Target, Death-on-curing protein from Pseudomonadota: MPRDYLTVADVLGMHIVLMQRYGGAGGVRDPGALEAALFRPQTGYYADIIAEAAALLESLAINHPFVDGNKRIAFAAADVFLRINGWCLKRPSMVIHKEMLQLFETGTFDIAHIEPWLREFAMTQE

Starting nanobody, numbered sequentially along the chain: QVQLQESGGGLVQAGGSLRLSCAASERLDSIFLMGWFRQGPGKEREFAAAIWWISGRTYYADSVKGRFTISRDNDKNTVYLQMNSLKPDDTAVYYCAAGKDPARGYSTNAEDYDYWGQGTQVTVSS

The predicted pose of the binder on its target:
Amino acid sequence: MPRDYLTVADVLGMHIVLMQRYGGAGGVRDPGALEAALFRPQTGYYADIIAEAAALLESLAINHPFVDGNKRIAFAAADVFLRINGWCLKRPSMVIHKEMLQLFETGTFDIAHIEPWLREFAMTQE
Amino acid sequence: QVQLQESGGGLVQAGGSLRLSCAASERLDSIFLMGWFRQGPGKEREFAAAIWWISGRTYYADSVKGRFTISRDNDKNTVYLQMNSLKPDDTAVYYCAAGKDPARGYSTNAEDYDYWGQGTQVTVSS
């Protein structure tokens, strides 16, 4: 099956709902940064879906395309991207969030560290 | 609090078509996805179709793929289920449901939906 990539419309819809649920200012700060983050997994550079998810996660969090909630949308988008392609993350969301923050705090929030981290708990859906 | 009202159920011959509607009591700005579930006689409730409310992305259970089409009209706060090529096995009470959480954006589990309609009966005679 061909890979099903998230569109700008998908991620905008997710961000709107996330800001309403968890708080934060709505709106896109940099539309080009958003488009670039969503295109990066599609370049053909990445070996498999987990590498693509890591690229998506890194780019959304680092490119800062939204006024608020960039880390939250980055995780949500990577999680949903995996799910719509028949994968899931088998680790509690609170644990993943804490580990993600540790990557930021230690200066290791990059694809070289994110990809092996996601591989620890990404698996195909039953 | 969102209230959902289904309509359009009825009796139809095998091979026929029906269109179900689900109207929401207020704007669905806080809703990520809308779905249809069904419960046949003596069976457990099962997933049929879902749509991401803002982006319009859709997905279907294998048993209805190619025969059923979910759609929405954001201005009318309404979700539709067009059911074609109906079979006796499609006989069920059809429930409209809405979910708030993007992390469940591909959920086929009823527990992941926050709001439910009362259901509408569809009966397909042989």

Every structure and outcome here is a computed prediction, and none has been measured.

## Round 1

Q: Would I54T be expected to loosen the nanobody's grip on the target?

A: No, its predicted grip tightens. In CDR2, I54 packs against target G13 and I16, while the smaller, more polar T54 keeps only G13. The contacts do not explain the gain. This variant becomes the running best.

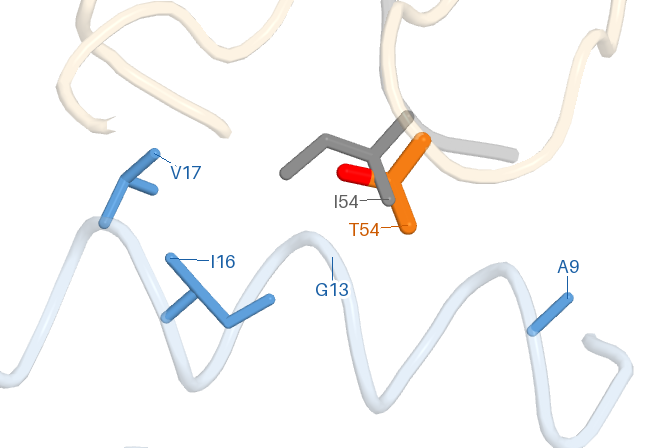
I54T near target G13 and I16, with the old side chain gray, the new one orange and target residues blue. In every panel, a dashed line is a polar contact in that particular model; the text counts only contacts that most of the models share.

## Round 2

Q: Is G99L/G105A predicted to make the binder stick better?

A: Yes, predicted binding improves. Neither CDR3 glycine holds a steady target contact, nor does L99, but A105 rests its methyl group on hydrophobic target V80. Binder Y106 gains packing on target R83, while binder F32 and P102 lose target V17 and M14, respectively. Replacing glycines may also stiffen the loop, though neither change can be credited alone. Both carry forward.

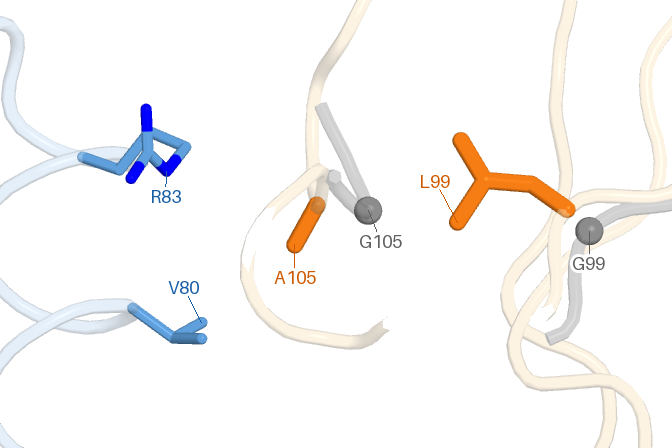
G99L/G105A with target V80 and R83.

## Round 3

Q: What is the computed verdict on L33I: tighter, looser or the same?

A: About the same. This CDR1 position makes no lasting target contact with either side chain, which probably explains the tolerance, although binder Y106 loses its packing on target R83. The running best keeps L33.

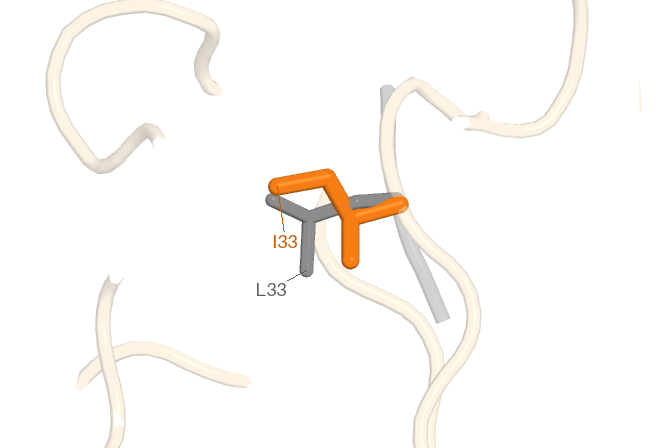
L33I, with no target residue close enough to draw.

## Round 4

Q: Is D29T/F32R predicted to be at least as good as the running best?

A: No, it falls far short, with no reliable docking position. In CDR1, D29 only grazes target I16, V17 and Q20, whereas F32 packs on target G13 and M14. A charged arginine plausibly suits that nonpolar patch poorly, but the two effects cannot be separated. Neither change is kept.

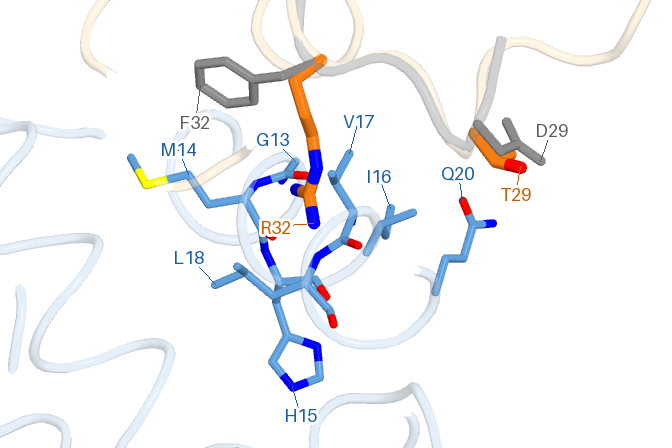
D29T/F32R laid onto the earlier pose, near target G13, M14, I16, V17 and Q20.

## Round 5

Q: Would I31F/A103Y be expected to weaken the binder's hold?

A: Yes, the predicted hold is much weaker. CDR1 position 31 just brushes target V17 either way. In CDR3, A103 makes a backbone hydrogen bond to target R83, which Y103 trades for packing on target L18, Y22, F75 and A76. Binder S30 also loses its backbone bond to target Q20. The added bulk may displace the loops, though either change could be responsible. Both are dropped.

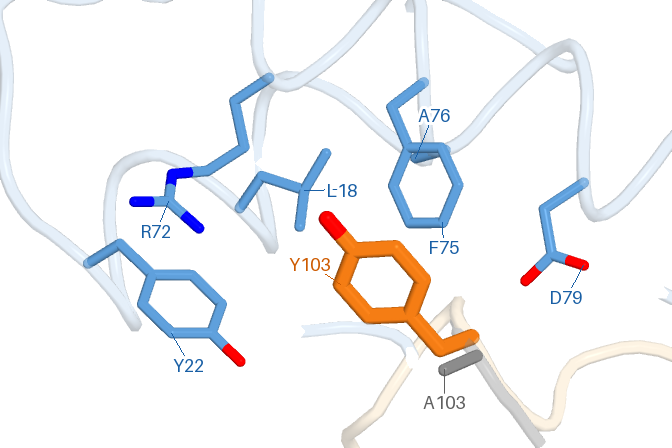
A103Y with target L18, Y22, F75 and A76.

## Round 6

Q: Does S30G improve modelled binding?

A: No, it stays roughly where it was. This CDR1 residue hydrogen-bonds to target Q20 through its backbone, and glycine does likewise, so the serine side chain appears dispensable. The running best is unchanged.

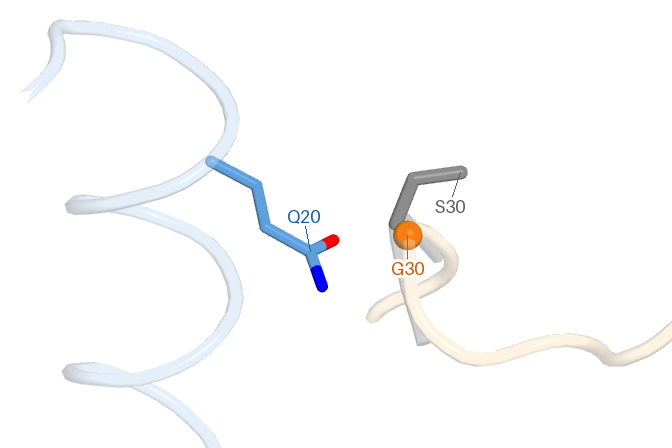
S30G beside target Q20.

## Round 7

Q: Is predicted binding with S55T tighter, looser or the same?

A: Far looser, and the binder cannot be placed with confidence. In CDR2, S55 sits against target A9 and D10 and hydrogen-bonds to D10. Threonine retains a hydroxyl, but its extra methyl may crowd the site or upset the loop's shape. S55 stays.

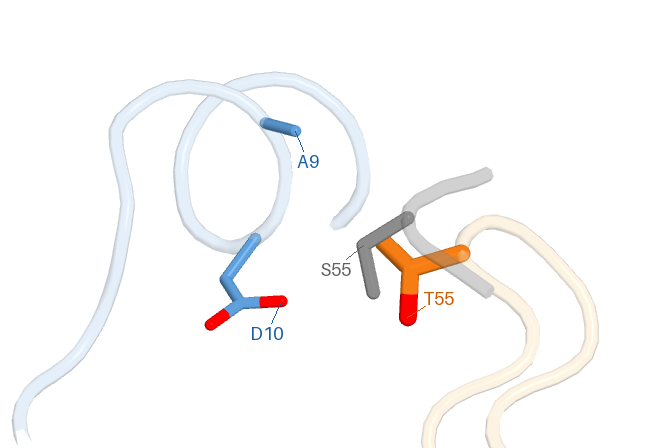
S55T beside target A9 and D10.

## Round 8

Q: With the running best as the bar, is S30Y/K100W predicted to clear it?

A: Yes, and to surpass it. Y30 exchanges the backbone bond to target Q20 for packing on that residue. In CDR3, K100 only skims target V17 and R21, while W100 lies against target R21 and Y22. Its broad ring should suit arginine and tyrosine better than a positive lysine does. Binder F32 and P102 also regain target V17 and M14, respectively. The gain belongs to the pair, and both join the running best.

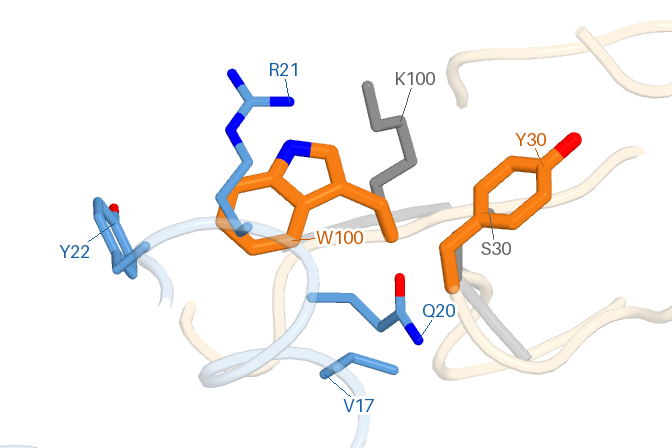
S30Y/K100W with target Q20, R21 and Y22.

## Round 9

Q: Would the D29N/R57E variant lose grip in the prediction?

A: Yes, badly, and no dependable pose emerges. D29 is peripheral, but CDR2's R57 forms salt bridges with target D4 and D10 and hydrogen-bonds to the backbone of target Y5. Glutamate would face those aspartates with a like charge, a likely cause, although this pair does not isolate it. Both changes are discarded.

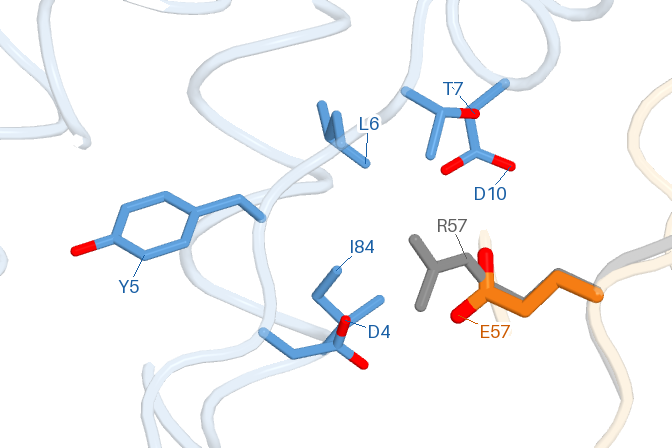
R57E laid onto the earlier pose, near target D4, Y5 and D10.

## Round 10

Q: Is T54L expected to help the binder stick?

A: No, predicted binding is about level. Leucine keeps threonine's contact with target G13 and adds target L12. As with the original isoleucine, reaching more hydrophobic surface brings no advantage over threonine. T54 remains.

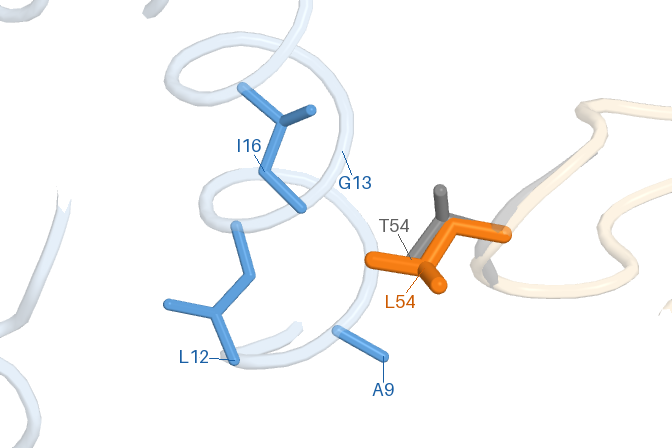
T54L with target L12 and G13.

## Round 11

Q: What is the prediction for Y106S: tighter, looser or the same?

A: Much the same. CDR3's Y106 packs on target R83 and I84, which serine scarcely reaches, and binder A105 loses target V80. These contacts seem to contribute less than the ring's size would suggest. The running best retains Y106.

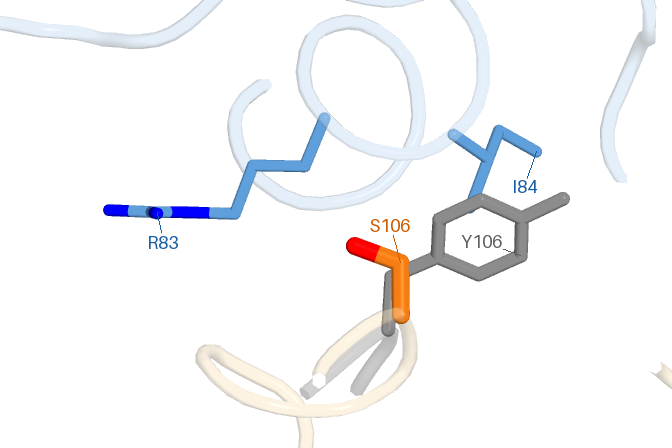
Y106S beside target R83 and I84.

## Round 12

Q: Does D29Y measure up to the running best in predicted binding?

A: Yes, it roughly matches it. Tyrosine packs on target Q20, replacing aspartate's glancing contacts with target I16, V17 and Q20. The position probably lies at the rim, where an added ring matters little. The change is not adopted.

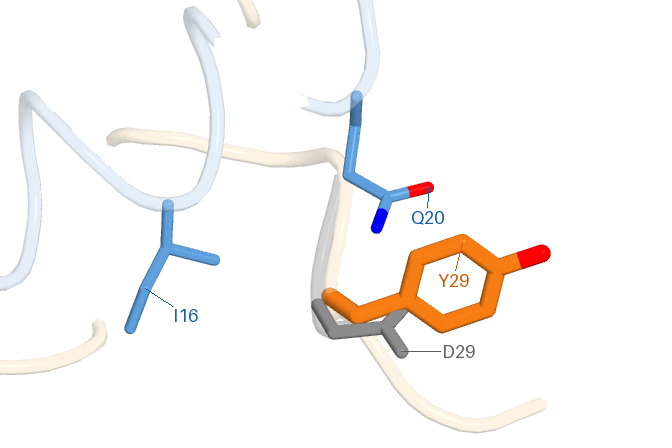
D29Y near target I16 and Q20.

## Round 13

Q: Would R57N cost the binder any of its predicted grip?

A: Yes, a great deal, leaving no trustworthy pose. Short, neutral asparagine cannot reproduce arginine's salt bridges to target D4 and D10, and may not reach the backbone of target Y5. This lone change suggests that losing arginine is damaging even without glutamate's repulsion. R57 stays.

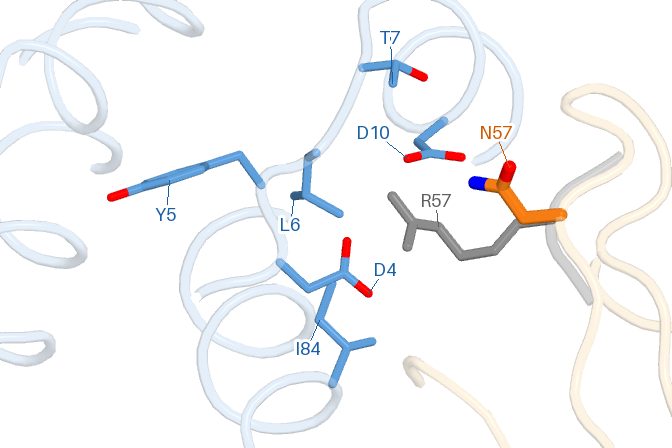
R57N laid onto the earlier pose, near target D4, Y5 and D10.

## Round 14

Q: Does W52F/A103L make for better computed binding?

A: No, it is far worse. CDR2's W52 spans target L6, D10, M14, V80 and I84, while the smaller F52 covers only D10 and V80. L103, like Y103 earlier, gives up the backbone bond to target R83 and packs on target L18, Y22, F75 and A76. Other contacts shift too: binder F32 moves from target G13 and V17 to V80, and binder W100 loses target Y22. Reduced coverage at 52 and crowding at 103 are both plausible causes. Neither change is kept.

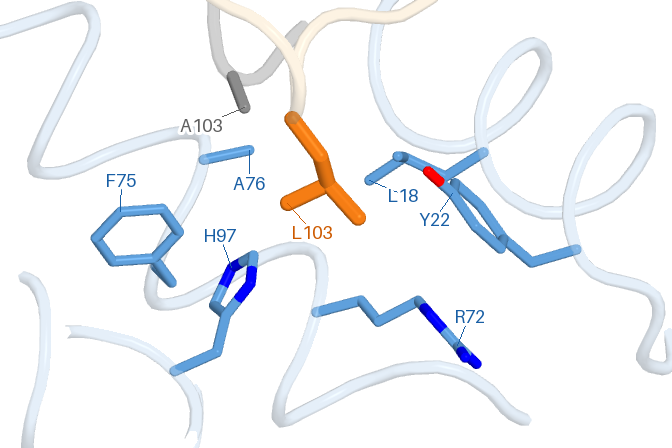
A103L near target L18, Y22, F75 and A76, with the old binder laid onto the new pose.

## Round 15

Q: Does Y30G/R57A come out tighter, looser or the same in the prediction?

A: Far looser, with an uncertain pose. The pair removes the ring resting on target Q20 and the arginine engaging target D4, Y5 and D10. Earlier rounds tolerate glycine at 30 but no replacement at 57, making R57A the likelier cause, though it is not tested alone. The running best stands.

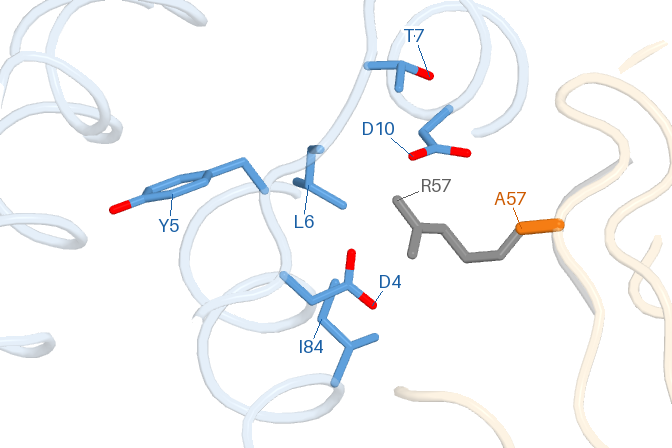
R57A laid onto the earlier pose, near target D4, Y5 and D10.

## The final design

The overall best comes from round 8 and carries S30Y/I54T/G99L/K100W/G105A. It is predicted to bind far better than the start, with a confidently modelled interface.

Final sequence: QVQLQESGGGLVQAGGSLRLSCAASERLDYIFLMGWFRQGPGKEREFAAAIWWTSGRTYYADSVKGRFTISRDNDKNTVYLQMNSLKPDDTAVYYCAALWDPARAYSTNAEDYDYWGQGTQVTVSS

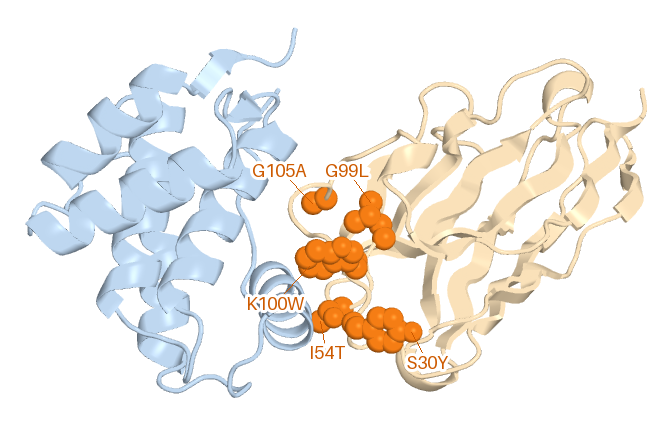
The final complex, with the target pale blue, the binder pale orange and side chains that differ from the start as orange spheres.

## What the target wants

The predictions most clearly favor two CDR2 residues facing the target's acidic patch: a long, positive R57 for target D4 and D10, and a small S55 that hydrogen-bonds to D10. Threonine serves well at binder position 54, with no gain from larger hydrophobic side chains.

Binder F32, W52 and P102 cover the nonpolar helical surface around target M14, V17 and V80. Aromatics at binder positions 30 and 100, against target Q20, R21 and Y22, are favored together, as is the G99L/G105A pair. Binder positions 29, 33 and 106 each tolerate a substitution.

The predictions argue against replacing R57 or branching S55. On evidence from paired changes only, they also discourage a charge at binder position 32, a smaller ring at 52, and bulk at 103, where alanine preserves the backbone bond to target R83.